A binder at this site on an ABM domain-containing protein faces a mixed chemical problem. Short helices and loops display hydrophobic side chains among charged residues and exposed backbone, so covering the greasy surface also means finding partners for polar groups that lose their water.

Target sequence: MIVRVWEAPVVPGLMGEFCAMMAADVVPPIRQVDGCLGAELLCSTDPQEPRVLLVSRWRDEAALRGYAGPMWRVRPVWAEQELRYLLRAPRVSHFTPQG

Starting nanobody (VHH) sequence: QVQLVETGGGLVQPGGSLRLSCTASGFTFIDYAMNWVRQAPGKGLEWLSGISGRRGFIYYADSVKGRFTISRDNAKNTLYLQMNSLQPDDTAVYFCAKERSGGFFGGGGFRSFDYWGQGTQVTVSS

Structure prediction before any mutation:
Amino acid sequence: MIVRVWEAPVVPGLMGEFCAMMAADVVPPIRQVDGCLGAELLCSTDPQEPRVLLVSRWRDEAALRGYAGPMWRVRPVWAEQELRYLLRAPRVSHFTPQG
Amino acid sequence: QVQLVETGGGLVQPGGSLRLSCTASGFTFIDYAMNWVRQAPGKGLEWLSGISGRRGFIYYADSVKGRFTISRDNAKNTLYLQMNSLQPDDTAVYFCAKERSGGFFGGGGFRSFDYWGQGTQVTVSS
Repeated sequence: MIVRVWEAPVVPGLMGEFCAMMAADVVPPIRQVDGCLGAELLCSTDPQEPRVLLVSRWRDEAALRGYAGPMWRVRPVWAEQELRYLLRAPRVSHFTPQG
Repeated sequence: QVQLVETGGGLVQPGGSLRLSCTASGFTFIDYAMNWVRQAPGKGLEWLSGISGRRGFIYYADSVKGRFTISRDNAKNTLYLQMNSLQPDDTAVYFCAKERSGGFFGGGGFRSFDYWGQGTQVTVSS
């Protein structure tokens, strides 16, 4: 199992709108991808550091590559309507659960 | 009609530098993510770097991070790749490629690039 963390800082004042758009339009399709074991949007609690994590869990590397493509280690997947909400470039990182 | 034209390739010695340009026409350049991809002799395609539309977010493959710099000049409809510390294994045809949107699509691999330039040859040899 591979855990993918998509992270982005959000433009101040747009957190509520962004989280609503992500929860409605972005997260549900990810959950439907073959080999996705779950996806969860996390919103920061510190109002001075507005940022989100989109945490997704994948059966294996082949499943994750099917979603994110051959550049999955470094390239985030996103659509153009997300970019207006972001303060800086989104980043991706990957983990294996250890217990 | 979408057109991408790469220039700036050539022969350089190991440790040398080159700057590639890709002039774009036939679409609203600022609205689309752009990429550099290379193909070494007898090998498959290797994605090197991408830059998003409008916001200009930049990403690099590990093989070129720290040596190559992607940039775009939206007023001139031109994409650039500054290549430093070139080595013989950087020898390849270098392509610029247009994404279908301002962001990056996964799952499609290189099929998310709807238009490609003709390529420019870079040869690194002593």

All structures and binding outcomes here come from a structure prediction model, not from experiment. Numbering is sequential along each chain and follows no antibody scheme. Target residues are labelled as such; all others belong to the binder, whose variable loops are CDR1, CDR2 and CDR3. Each mutant is built on, and compared with, the running best, initially the starting design.

## Mutant 1: p.Phe57Trp + p.Gly102Glu

Phe57 in CDR2 lies against target Trp78, Leu83, Leu86, Arg88, Ala89 and Pro90, while Gly102 in CDR3 grazes target Glu80 and Leu83. The mutant is expected to be a much stronger binder and becomes the running best.

The pose shifts: Trp57 keeps the same partners except target Trp78, and Glu102 only brushes target Ala79. Gly53 gains a backbone hydrogen bond to target Glu80, while bonds to the backbone of target Leu87 and Tyr67 disappear. The larger indole ring may cover the hydrophobic patch better, but neither substitution is tested alone.

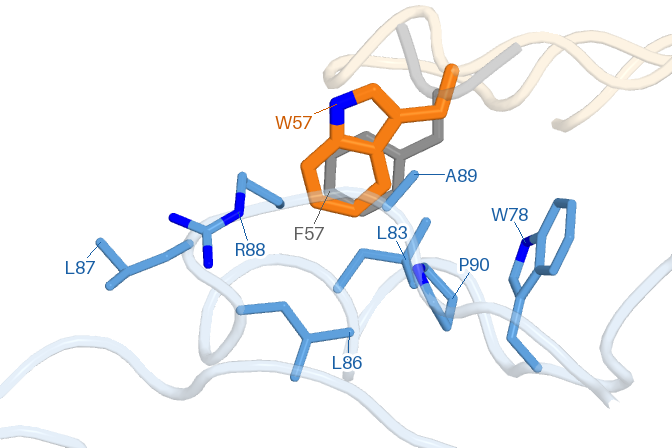
Close-up of p.Phe57Trp, with the old side chain gray, the new one orange, and target residues, including Leu83, Leu86 and Pro90, blue. Each close-up shows one of several predicted models, with close polar atoms joined by dashes; the discussion ignores those that don't recur across predictions.

## Mutant 2: p.Tyr32Ala + p.Arg111Glu

Tyr32 in CDR1 lightly touches target Glu80, and Arg111 in CDR3 hydrogen-bonds to the backbone of target Gly66. The calculation strongly disfavors the pair.

Neither new residue holds a steady contact, and Phe104 leaves target Val77 and Trp78. Glutamate cannot replace arginine as a hydrogen-bond donor, and removing the tyrosine ring may also loosen the loops.

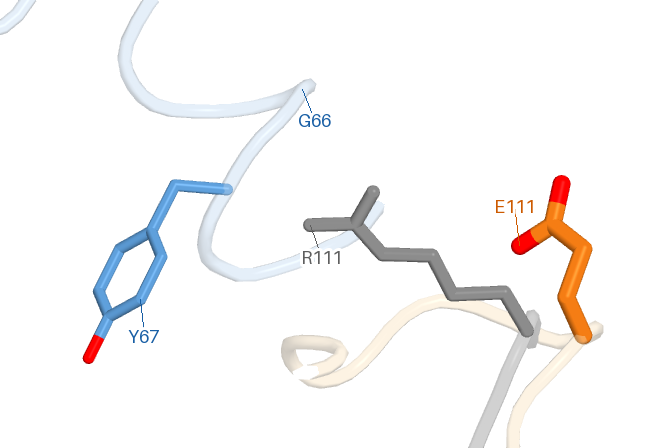
The p.Arg111Glu substitution beside target Gly66 and Tyr67.

## Mutant 3: p.Tyr32Ala + p.Arg54Ser

Tyr32 and the CDR2 residue Arg54 both skim target Glu80. This mutant scores far below the running best.

Both replacements still skim that glutamate, but Phe104 loses target Val26, Val77 and Trp78, while Phe105 settles against target Ala79 and Glu82. Phe104 is disturbed in both mutants containing Ala32, suggesting that Tyr32 helps position CDR3.

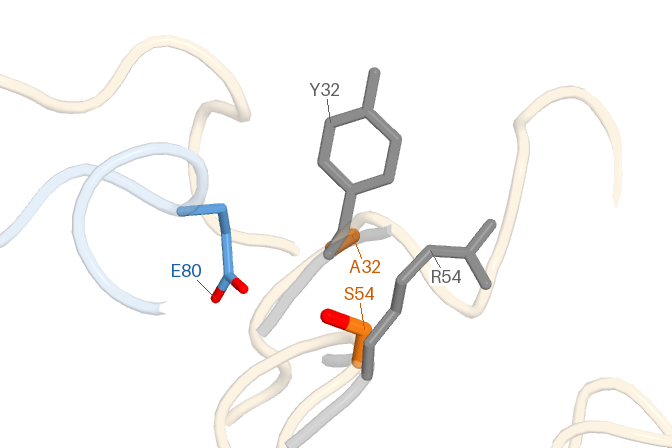
The p.Tyr32Ala + p.Arg54Ser pair with target Glu80.

## Mutant 4: p.Asp31Ile + p.Phe104Arg

Asp31 in CDR1 just reaches target Glu80; Phe104 in CDR3 rests against target Val26, Val77, Trp78 and Glu82. By the model, the mutant is far less likely to bind.

It cannot be placed reliably, so its contacts are unknown. A charged arginine probably suits the valine and tryptophan surface poorly, though Ile31 may contribute.

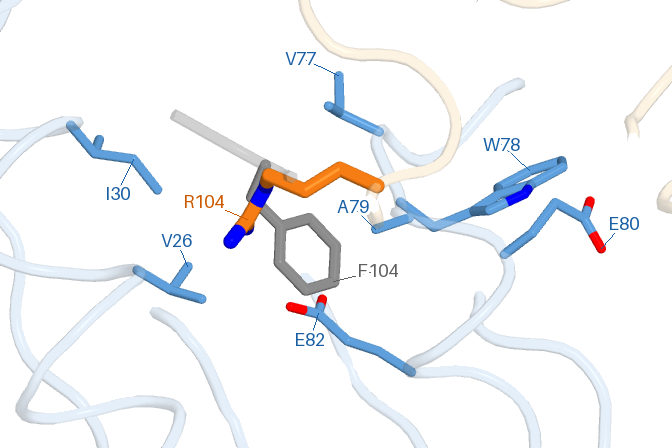
The p.Phe104Arg substitution laid onto the earlier design's pose, near target Val26, Val77, Trp78 and Glu82.

## Mutant 5: p.Arg55Lys + p.Phe113Arg

Arg55 in CDR2 hydrogen-bonds to the backbone of target Leu83 and Leu86, and Phe113 in CDR3 leans on target Met71. The change is computed to be highly unfavorable.

No dependable complex emerges. Lysine keeps the charge but lacks arginine's broad array of donors, while Arg113 puts charge where a ring meets methionine. Either could account for the loss.

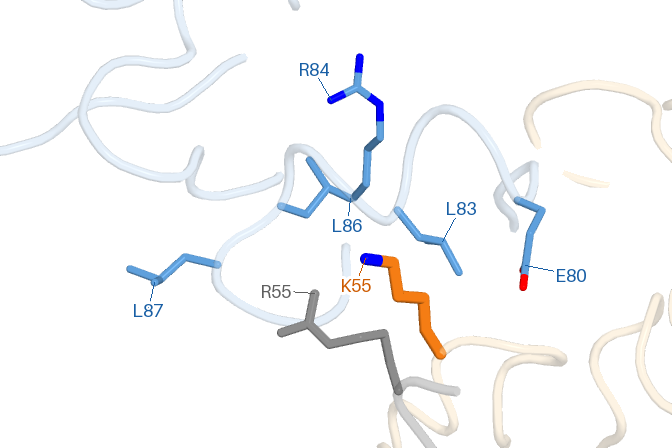
The p.Arg55Lys substitution near target Leu83, Leu86 and Leu87.

## Mutant 6: p.Phe29Ile + p.Arg54Ser

Phe29 in CDR1 has no lasting target contact, and Arg54 sits at the edge of target Glu80. The calculation favors this mutant, which becomes the running best.

Ile29 remains out of contact and Ser54 remains peripheral. Elsewhere, the Ala33 backbone gains a hydrogen bond to target Glu80, Ser101 closes against that residue, and Arg55 presses on target Leu83. The benefit may come indirectly from loop adjustment. Because Ser54 is tolerated here, Ala32 looks the likelier cause of mutant 3's decline.

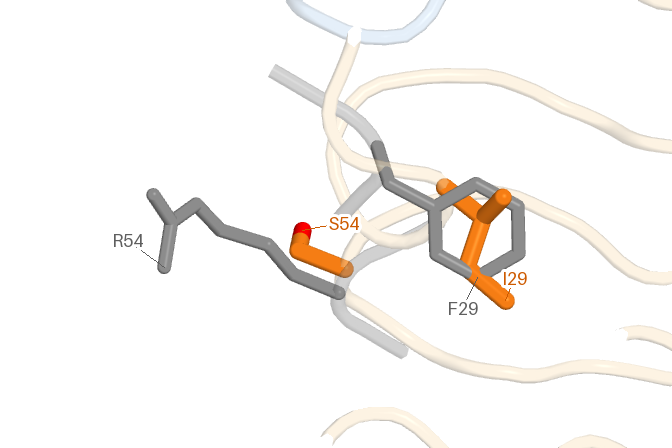
The p.Phe29Ile + p.Arg54Ser pair, with no target residue near enough to draw.

## Mutant 7: p.Tyr32Thr + p.Glu99Tyr

Tyr32 brushes target Glu80, while Glu99 in CDR3 forms a salt bridge with target Arg75. The result is expected to be a much weaker binder.

Its placement is uncertain. Neutral tyrosine cannot balance the arginine's charge, and Thr32 may provide less loop support than the original ring.

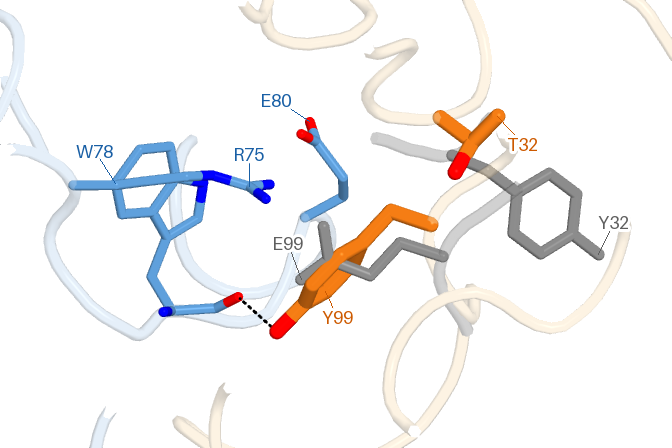
The p.Tyr32Thr + p.Glu99Tyr pair with target Arg75, Trp78 and Glu80.

## Mutant 8: p.Ser52Thr + p.Glu99Asp

Ser52 in CDR2 nestles against target Trp78, and Glu99 pairs with target Arg75. Together, the substitutions score far below the running best.

The model finds no convincing arrangement, although both changes are conservative. Threonine's extra methyl group may crowd the tryptophan, or aspartate, one methylene shorter than glutamate, may fall short of the arginine.

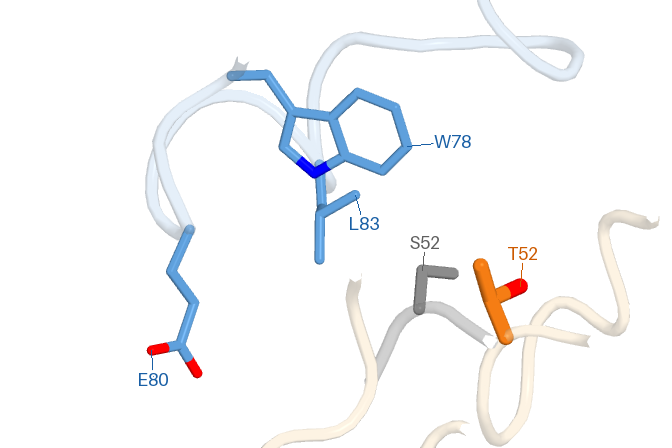
The p.Ser52Thr substitution beside target Trp78, Glu80 and Leu83.

## Mutant 9: p.Ala33His + p.Phe110Leu

Ala33 in CDR1 bonds through its backbone to target Glu80; Phe110 in CDR3 covers target Pro70 and Met71. This combination is heavily disfavored by the calculation.

The new contacts are unresolved. Histidine's bulk could push the backbone away from its partner, and leucine lacks the flat aromatic face that often suits proline.

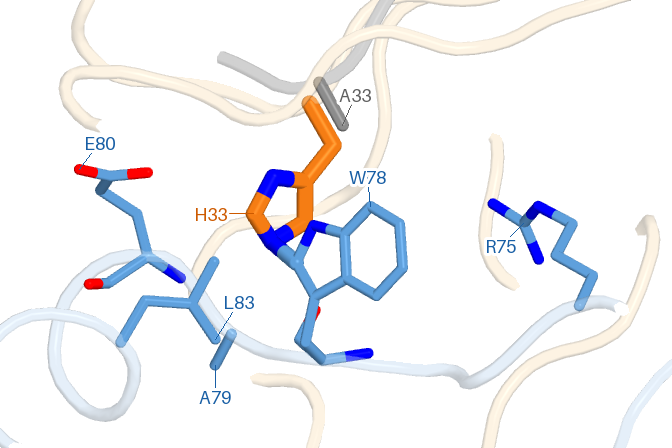
The p.Ala33His substitution near target Trp78, Ala79 and Glu80.

## Mutant 10: p.Ser52His + p.Trp57Ile

Ser52 touches target Trp78, and Trp57 spans target Leu83, Leu86 and Arg88 through Pro90. The model makes this mutant much less likely to bind.

No trustworthy binding mode appears. Histidine may overfill a tight space, while isoleucine may leave part of a broad patch uncovered.

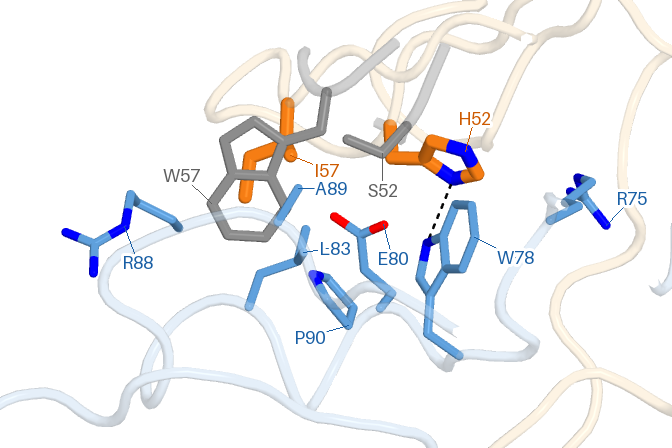
The p.Ser52His + p.Trp57Ile pair near target Trp78, Leu83 and Pro90.

## Mutant 11: p.Ser101Gly + p.Gly109Asn

In CDR3, Ser101 lies against target Glu80, their backbones hydrogen-bonded, and Gly109 grazes target Ala68, Gly69 and Met71. The pair is computed to be very unfavorable.

The complex is poorly defined. Glycine permits unusual backbone angles, so adding one and removing another could reshape the loop.

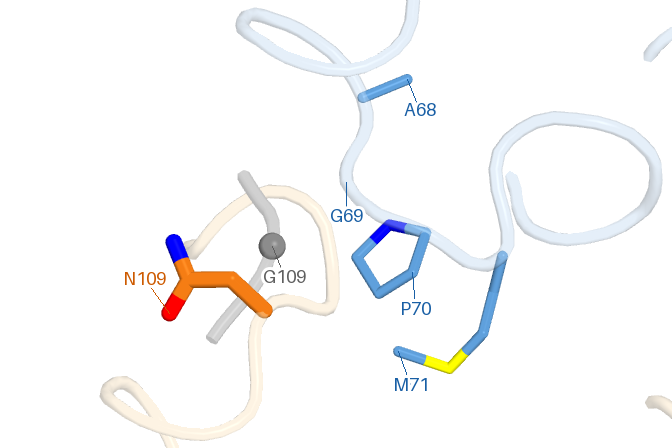
The p.Gly109Asn substitution alongside target Ala68 through Met71.

## Mutant 12: p.Ser52Asn + p.Trp57Ile

Ser52 adjoins target Trp78, with Trp57 over the patch around target Leu83 and Pro90. A far weaker binder is expected from this mutant.

Again the model cannot settle on a position. Exchanging mutant 10's histidine for asparagine brings no rescue, so the fault could lie with Ile57, extra bulk at position 52, or both.

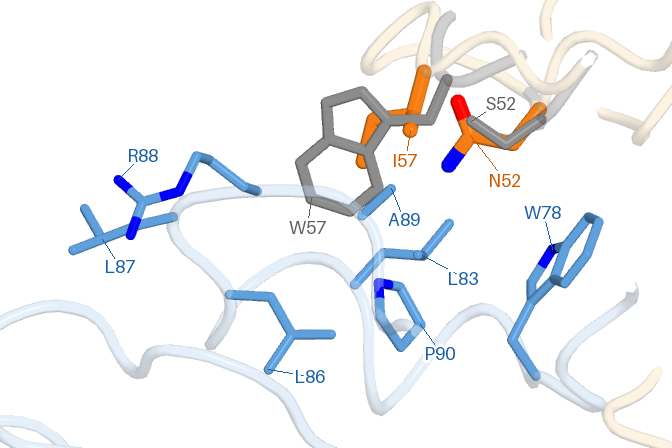
The p.Ser52Asn + p.Trp57Ile pair near target Trp78, Leu83, Leu86 and Pro90.

## Mutant 13: p.Trp57Met + p.Phe104Trp

Trp57 covers the patch around target Leu83, while Phe104 now contacts target Val77 and Trp78. The mutant scores far below the running best.

Its geometry is unreliable even though both positions stay hydrophobic. Shape probably matters: flexible methionine offers no ring, and tryptophan may be too large at position 104.

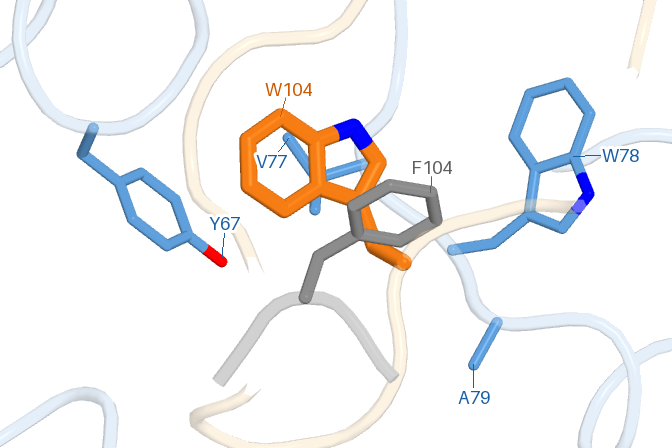
The p.Phe104Trp substitution with target Tyr67, Val77, Trp78 and Ala79.

## Mutant 14: p.Ser52Arg + p.Gly109Leu

Ser52 meets target Trp78, and Gly109 passes close to target Ala68, Gly69 and Met71. The calculation disfavors the mutant by a wide margin.

No credible interface is predicted. Both substitutions add considerable volume, which may hold the loops away from the target.

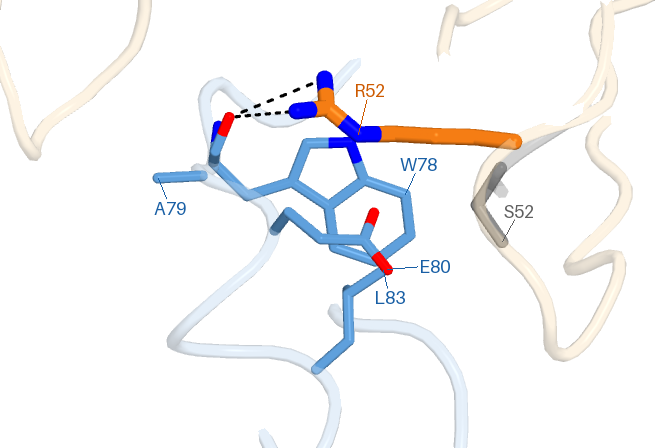
The p.Ser52Arg substitution near target Trp78, Glu80 and Leu83.

## Mutant 15: p.Ser52Phe + p.Ser101Gly

These serines contact target Trp78 and Glu80, respectively. By the model, binding becomes far less likely.

The nanobody has no well-defined placement. Ser52 has now given way to five larger residues, always with a steep decline. That suggests limited room, although a second substitution accompanies each.

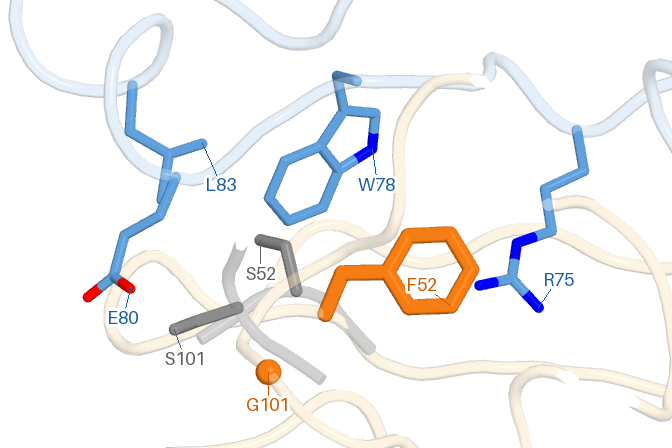
The p.Ser52Phe + p.Ser101Gly pair near target Trp78 and Glu80.

## Mutant 16: p.Tyr32Gly + p.Gly53Ala

Tyr32 skims target Glu80, to which Gly53 in CDR2 makes a backbone hydrogen bond. The change is computed to be strongly unfavorable.

Ala53 keeps the bond and also presses against the glutamate, but Ala33 and Ser101 lose their hydrogen bonds to it, and Ser101 its close packing. The added methyl may displace the glutamate, or losing Tyr32 may unsettle the surrounding loops.

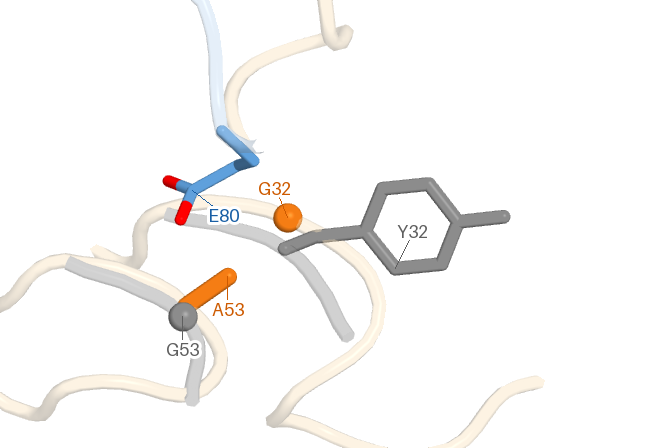
The p.Tyr32Gly + p.Gly53Ala pair with target Glu80.

## What the predictions favor

The overall best is mutant 6, carrying p.Phe29Ile + p.Arg54Ser + p.Phe57Trp + p.Gly102Glu. Its interface is confidently modelled, and it is expected to be a much stronger binder than the start.

Final sequence: QVQLVETGGGLVQPGGSLRLSCTASGFTIIDYAMNWVRQAPGKGLEWLSGISGSRGWIYYADSVKGRFTISRDNAKNTLYLQMNSLQPDDTAVYFCAKERSEGFFGGGGFRSFDYWGQGTQVTVSS

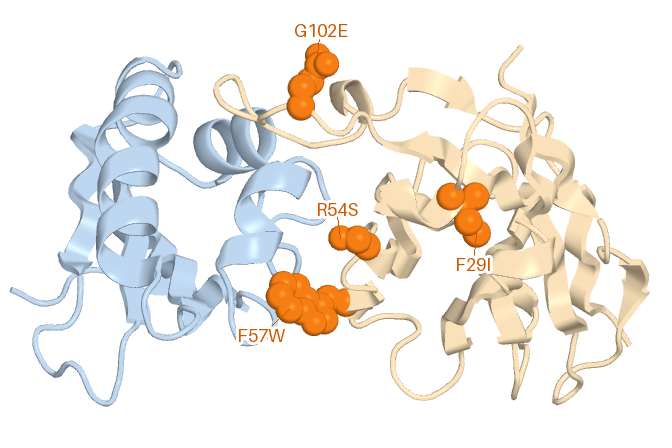
The final complex, with the target pale blue, the binder pale orange, and side chains that differ from the start as orange spheres.

Because substitutions come in pairs, preferences at single positions are inferences. The predictions favor aromatic rings over the hydrophobic surfaces: Trp57 on the patch around target Leu83, Phe104 on target Val77 and Trp78, and Phe110 and Phe113 on target Met71. Framework Trp47, Tyr59 and Phe105 add aromatic contacts but are never varied.

Among polar groups, they favor Glu99 opposite target Arg75, Arg55 bonding to target backbone, and the backbones of Ala33, Gly53 and Ser101 gathered around target Glu80. Those last three, like Ser52 beside target Trp78, appear best left as they are.

The predictions argue against enlarging these small residues, replacing interface rings with charged or aliphatic side chains, reversing the charge of Arg111, or relocating CDR3 glycines. They also favor keeping Tyr32, which makes little contact itself but may support the loops that do.